A two-helix minibinder against a Methylophilus BLUF domain

The surface that this minibinder covered on a BLUF domain-containing protein from Methylophilus was formed by loops, strands and helical turns. Its middle was largely nonpolar, and along one edge ran a loop rich in aspartate, serine and asparagine.

Target sequence: MKFVLYTSVLNQEHYDVMAVPAIVRTARTENSIHGITGVLLFDGLNFTQYFEGQEEAVDVLWHNIQRDKRHKNIIVVLTGHQEGRLYDDWGMGYIDISDNEIDIESCISAADFSVDIFKQTISRLDVE

Starting binder, 63 residues: NNVYIEATEETLEAAKSMKAILEKAAEKVKGKSEKRYDLLQYLLSVTDNAIKTLEAKLAARQQ

The predicted pose of the binder on its target:
Amino acid sequence: MKFVLYTSVLNQEHYDVMAVPAIVRTARTENSIHGITGVLLFDGLNFTQYFEGQEEAVDVLWHNIQRDKRHKNIIVVLTGHQEGRLYDDWGMGYIDISDNEIDIESCISAADFSVDIFKQTISRLDVE
Amino acid sequence: NNVYIEATEETLEAAKSMKAILEKAAEKVKGKSEKRYDLLQYLLSVTDNAIKTLEAKLAARQQ
């Protein structure tokens, strides 16, 4: 499996009130069609997304994510190949972290950061 | 800017949900980052205008 973990910032120049709901809906449709699983976090300004699947499907999705004008300042935190999946049954989970004390920036900046640590850090949150 | 969004109960509820998210985010950064706070206030103003528009359109349909 290939995976990508990235962060980005909501692009105020292309914001409308349905932008985030539409991103979530599209991601869930793409997961169903292309066998992609993962999680999307949103804190009111910042997106953090992990997604995984077959390399070709991940590459197509990643290309589309990079072209989406609804976000900007895209930074790849981790990417690579691994055996199996972290998210077998959820498709694309959505987590609102706007009222959470989790410091995603500090988490992803740690020297020992990994996708397993990322999953452990967010495992206590309510996935929608 | 909200040039066109279909006015339904579903879109109004989504707009109100987004407002709640942005309000929580603004409170979290208040006094810590003026830049982020000002940006969130801008997003809230766009969101509030969308809610007013959606409410007006739904009210007109119920007359």

The structures and the direction of every change in binding came from computation, with no measurement to confirm them.

In the starting design, the binder's first helix ran from target V17 and M18, past F42, to the polar loop around S98. Its second helix lay against target L10, Q12, Y15, V17 and L45. Each variant was made from the current lead, initially this design, and compared with it.

With A14V+A15R+L39R, predicted affinity was far lower, and no reliable complex emerged. Binder A14 had rested on target M18, A15 on V17, and L39 on Q12 and L45. Placing long, charged arginines at two largely nonpolar contacts was a plausible cause, although the swaps were not tested separately.

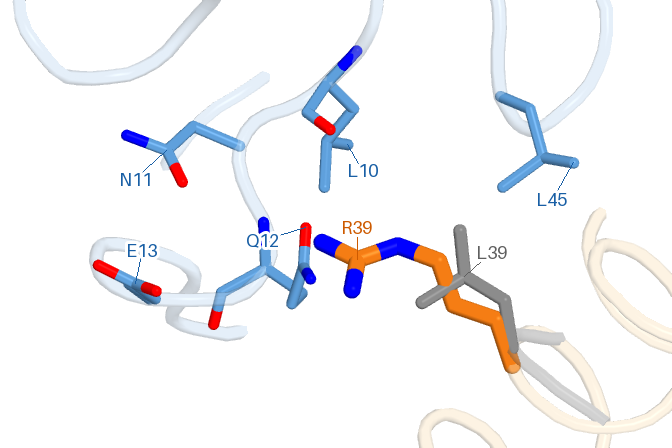
L39R near target Q12 and L45, with the variant laid onto the earlier design's pose; in close-ups the old side chain is gray, the new one orange and target residues blue. Only one of the repeated predictions is pictured each time, with dashes for its possible hydrogen bonds; the text goes by what most predictions agree on, which may be fewer bonds.

L22V+A25V+L40V came out far behind in the prediction, and the binder settled in a different orientation. Binder L22 had lain against target G44 and L40 against L45, but their replacements only grazed L41 and I95, respectively. Binder V25, in place of an alanine that had skimmed D43, G44 and S98, met target L41, I95 and I97. Shortening two leucines while enlarging the alanine may have spoiled the original fit.

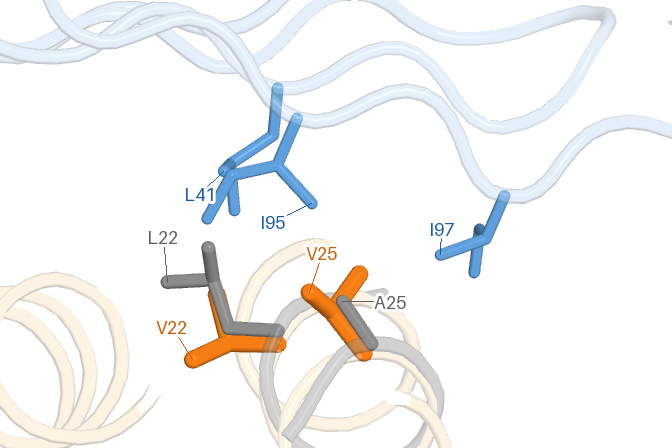
A25V and L22V with target L41, I95 and I97, the old binder laid onto the new pose.

L22F+K24R+K28R was a better predicted binder and became the current lead. Where the leucine had met only target G44, binder F22 also reached L10, Y15 and F42, a nonpolar and partly aromatic setting well suited to a phenyl ring. Binder R24 exchanged the lysine's salt bridge to target D99 for one to D96 and hydrogen-bonded to S98. Binder K28 had bonded to the backbone of target I97, S98 and N100, whereas R28 formed a salt bridge with D43. Binder M18 lost touch with target V17 and F42. Both the ring and the arginines, whose broad charged ends pair well with carboxylates, may have contributed to the gain.

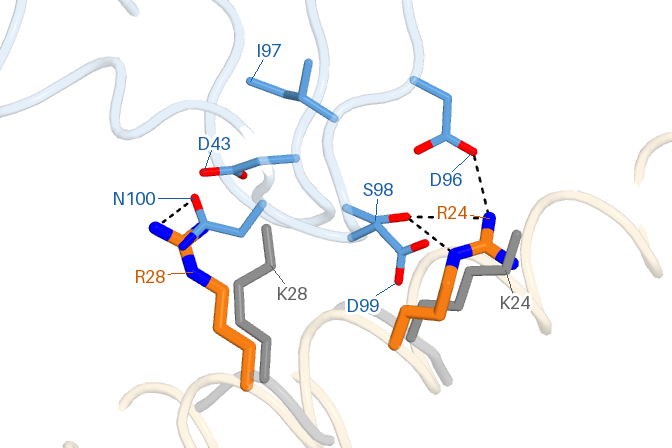
K28R and K24R with target D43, D96, S98, D99 and N100.

N1S+M18N+L54F left predicted affinity about the same, and the lead was kept. Binder M18 had lain against target V20 and P21; the asparagine instead hydrogen-bonded to Y15 and the backbone of V17. Binder S1 brushed target D16, and F54 gained a contact with V17, which binder T47 and A50 no longer leaned on. Binder A14 also lost target M18. The gains and losses apparently cancelled.

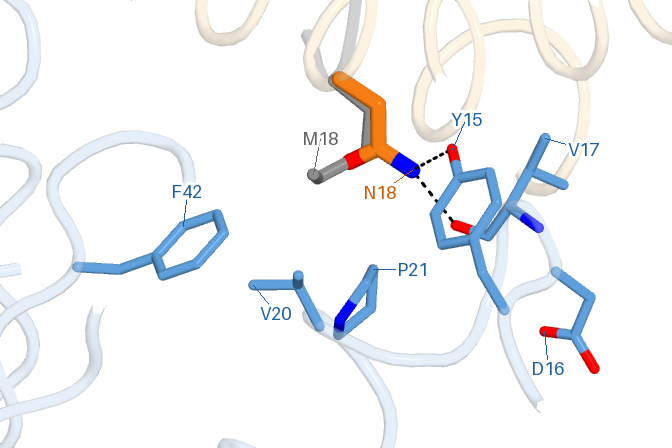
M18N among target Y15, V17, V20 and P21.

The modelled interaction got weaker with A14I+F22Y+A25V. Binder I14 added target P21 to the alanine's contact with M18, and V25 pressed on S98. Binder Y22 hydrogen-bonded to target Y15 but gave up the phenylalanine's contact with L10. Binder T11 also lost target M18, and I21 lost F42. Three larger side chains on one helix may have nudged it out of its close fit.

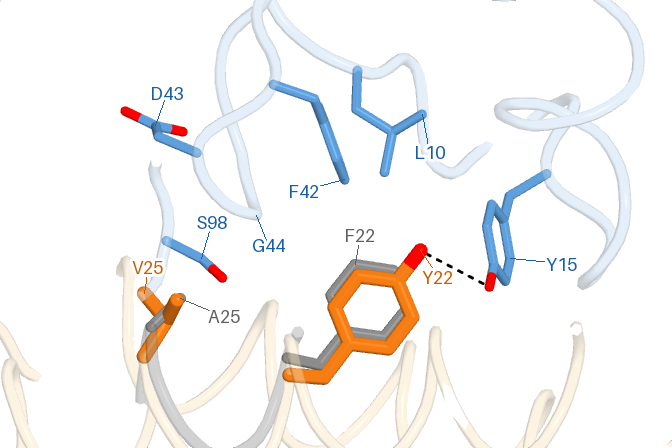
F22Y and A25V with target L10, Y15, F42, G44 and S98.

I21A+R36W+L43W was predicted to bind far more weakly, with no dependable placement on the target. Binder I21 had covered target F42, D96 and S98, R36 had touched L45 and paired with E105, and L43 had nestled among L10, Q12 and Y15. The variant thus removed nonpolar surface, erased a charge and put a bulky ring in a leucine's space, any of which could have mattered.

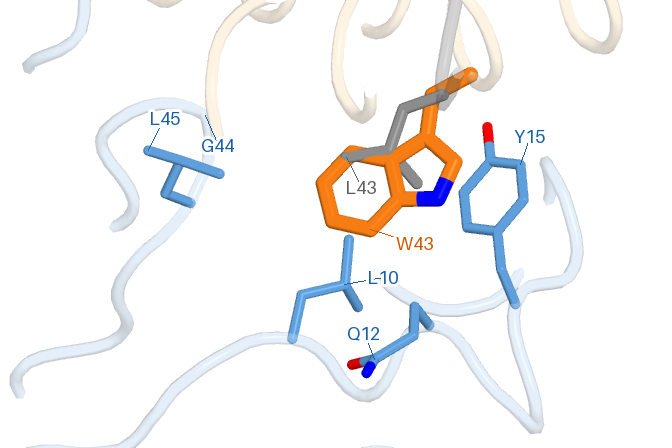
L43W beside target L10, Q12 and Y15.

A14I+M18N+R36K came out behind in the prediction. Binder I14 again reached target P21 while T11 lost M18, and N18 again bonded to Y15 and the V17 backbone. Binder K36 stayed on target L45 but lacked the arginine's salt bridge to E105. Since M18N had appeared in a neutral variant, suspicion fell more on the isoleucine or the lysine.

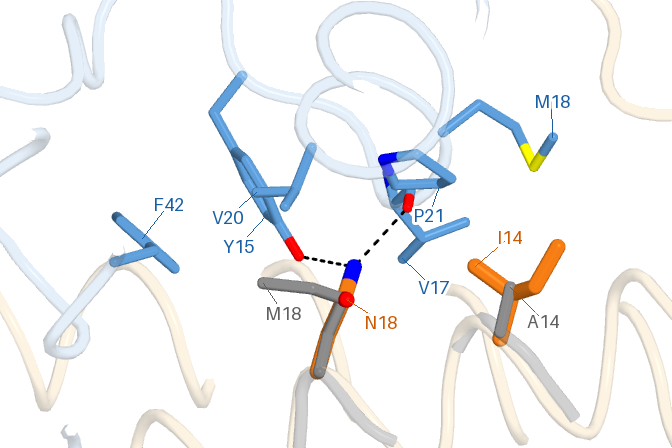
M18N and A14I with target Y15, V17, M18, V20 and P21.

Predicted affinity was lower for R24A+A25R+Y42G. Binder A24 still touched target S98 and D99 but could make neither the salt bridge to D96 nor the hydrogen bond to S98. Binder R25 reached much farther than the alanine, bonding to the backbone of target D43, I97, S98 and N100, while R28 lost its salt bridge to D43. Binder G42 gave up the tyrosine's contact with target Q12, and glycine also tends to loosen a helix. The new backbone bonds apparently did not repay these losses.

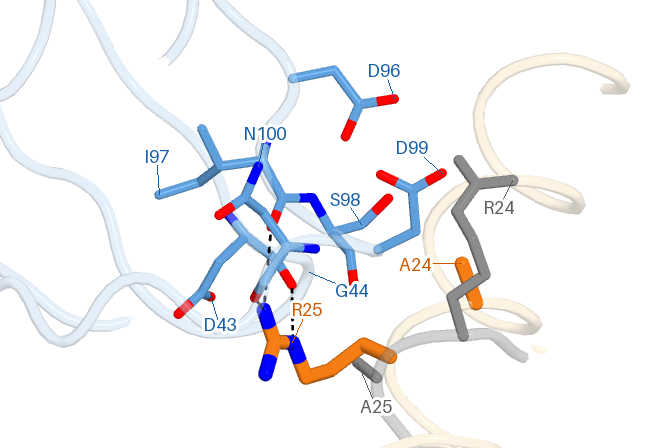
A25R and R24A with target D43, D96, I97, S98 and N100.

N1S+A14V+L40A was predicted to bind more tightly and took over as the current lead. Binder V14 touched target P21 as well as M18 and, unlike isoleucine, left T11 in contact with M18. Binder A40 only grazed target L45, where the leucine had made fuller contact, and A25 settled against G44. Residue 1 had no lasting contact before or after. A snugger fit at position 14 was a reasonable but unproven explanation. It also suggested that the arginines had been the trouble in A14V+A15R+L39R.

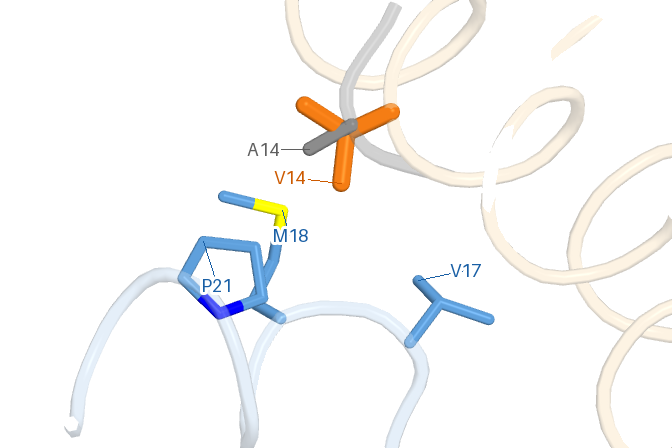
A14V beside target V17, M18 and P21.

M18W+L39E+V46F was a much poorer predicted binder. Binder W18 extended the methionine's contact with target V20 to P21 and F42 and bonded to the V17 backbone, while F46 added target D16 to the valine's contact with Y15. Binder E39, however, scarcely reached the leucine's partners, target Q12 and L45, and R36 traded its salt bridge to E105 for a hydrogen bond to N46. A carboxylate was probably a poor neighbor for target L45, though strain from the two large rings could not be excluded.

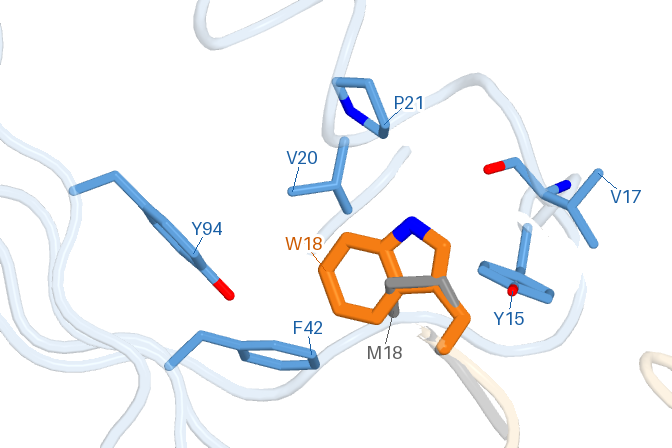
M18W with target V17, V20, P21 and F42.

Q41M+T53L+Q62A came out level in the prediction and was not retained. None of these second-helix positions of the binder held a lasting contact with the target before or after, so their more hydrophobic side chains had nothing on it to cover.

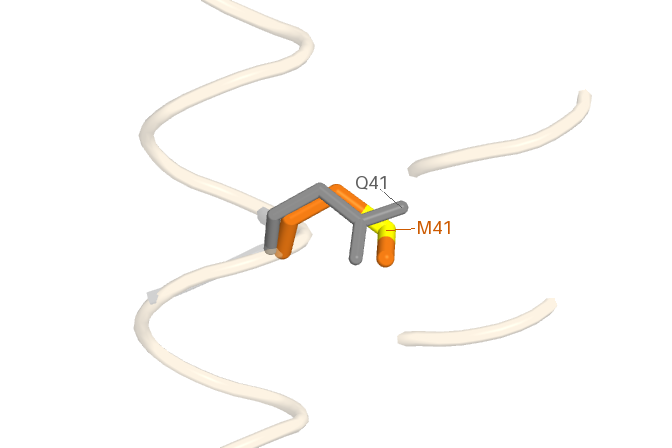
Q41M, with no target residue close enough to be drawn.

With K35R+Q41M+K52E, the modelled interaction was essentially unchanged, and the lead stayed. These binder positions also lay clear of the target in both designs, which probably explained why even a charge reversal at 52 made little difference.

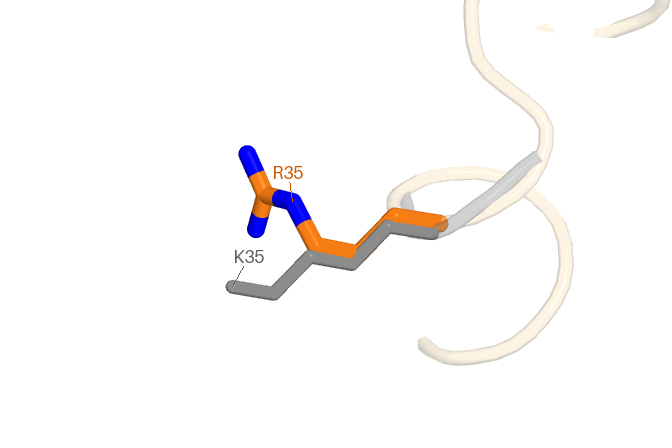
K35R, with no target residue near enough to appear.

V29L+L39K+L43A was predicted to bind more weakly. Binder L29 made fuller contact with target L45 than the valine had, but K39 left L45, keeping Q12 and adding a backbone hydrogen bond to it. Binder A43 lost target L10 and only skimmed Q12 and Y15. On the binder's first helix, T11 and A25 slipped off target M18 and G44. Losing the nonpolar cover of two leucines seemed the likeliest cost.

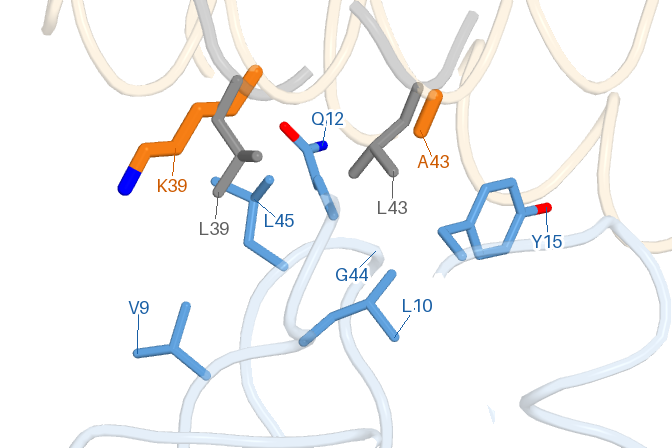
L43A and L39K with target L10, Q12, Y15 and L45.

For S1N+R28K+R36K, the modelled interaction got weaker. Binder N1 merely brushed target Y15, and K36 preserved both the contact with L45 and the salt bridge to E105. The clearest change was at binder position 28, where lysine returned to the backbone of target I97, S98 and N100 and abandoned the arginine's salt bridge to D43. This pointed to the value of that pairing, without isolating it.

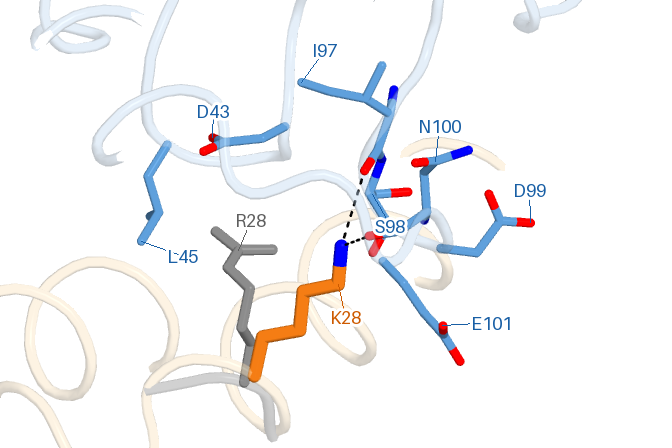
R28K with target D43, I97, S98 and N100.

Predicted affinity was much lower with V14A+M18P+K35E. Binder A14 kept the valine's contacts with target M18 and P21, and position 35 remained away from the target. Binder P18 lost the methionine's contact with target V20 and only grazed Y15 and V17, while T11 lost target M18. Proline lacks the backbone hydrogen that a helix needs, so distortion of the first helix was a likely cause.

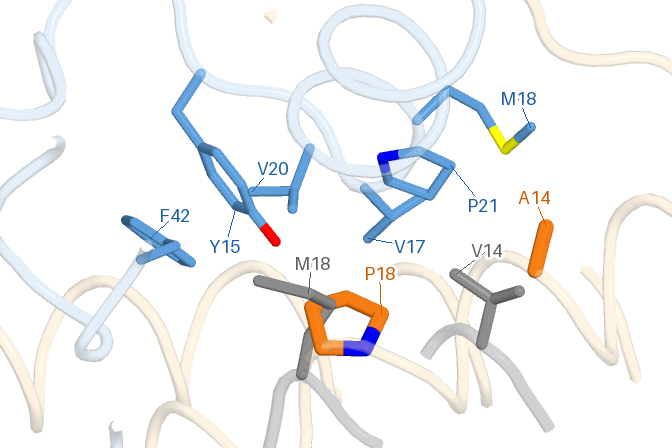
V14A and M18P with target Y15, V17, M18, V20 and P21.

S1I+V46L+T47W came out far behind in the prediction and yielded no trustworthy complex. Binder S1 had made no lasting contact, but V46 had leaned on target Y15, and T47 had hydrogen-bonded to Y15 while touching V17. Tryptophan removed the threonine's hydroxyl and, together with the larger leucine, may have overcrowded this patch.

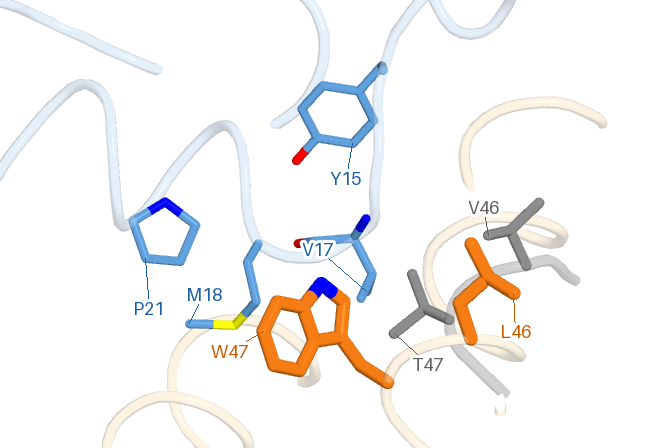
T47W and V46L with target Y15, V17, M18 and P21.

The best design overall carried N1S+A14V+L22F+K24R+K28R+L40A. Its predicted affinity was higher than that of the starting binder, and its interface was modelled with confidence.

Final binder: SNVYIEATEETLEVAKSMKAIFERAAERVKGKSEKRYDLAQYLLSVTDNAIKTLEAKLAARQQ

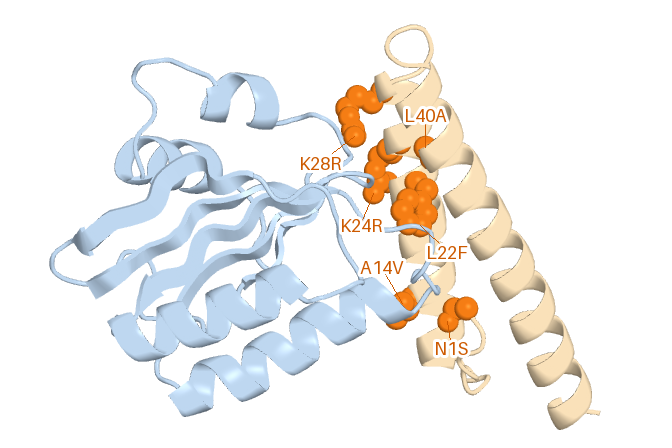
The whole final complex, with the target pale blue, the binder pale orange and side chains that differ from the start shown as orange spheres.

Because the swaps came in groups, the preferences at single positions remained inferences. On the binder's first helix, the predictions favored phenylalanine at 22 among target L10, Y15, F42 and G44, isoleucine at 21 over F42, valine at 14 against M18 and P21, and alanines at 15 and 25. At the acidic edge they favored arginines at 24, 28 and 36, paired with target D96, D43 and E105. On the second helix they favored leucines at 39 and 43 against the patch of target L10, Q12, Y15 and L45, with compact valine and threonine at 46 and 47 beside Y15.

Binder positions clear of the target tolerated change, and position 40 accepted alanine. The predictions argued against charges at 15 or 39, tryptophan at 18, 43 or 47, and proline or glycine in the contacting helices. Overall they favored closely fitted nonpolar side chains in the middle of the site and arginines reaching the carboxylates at its rim.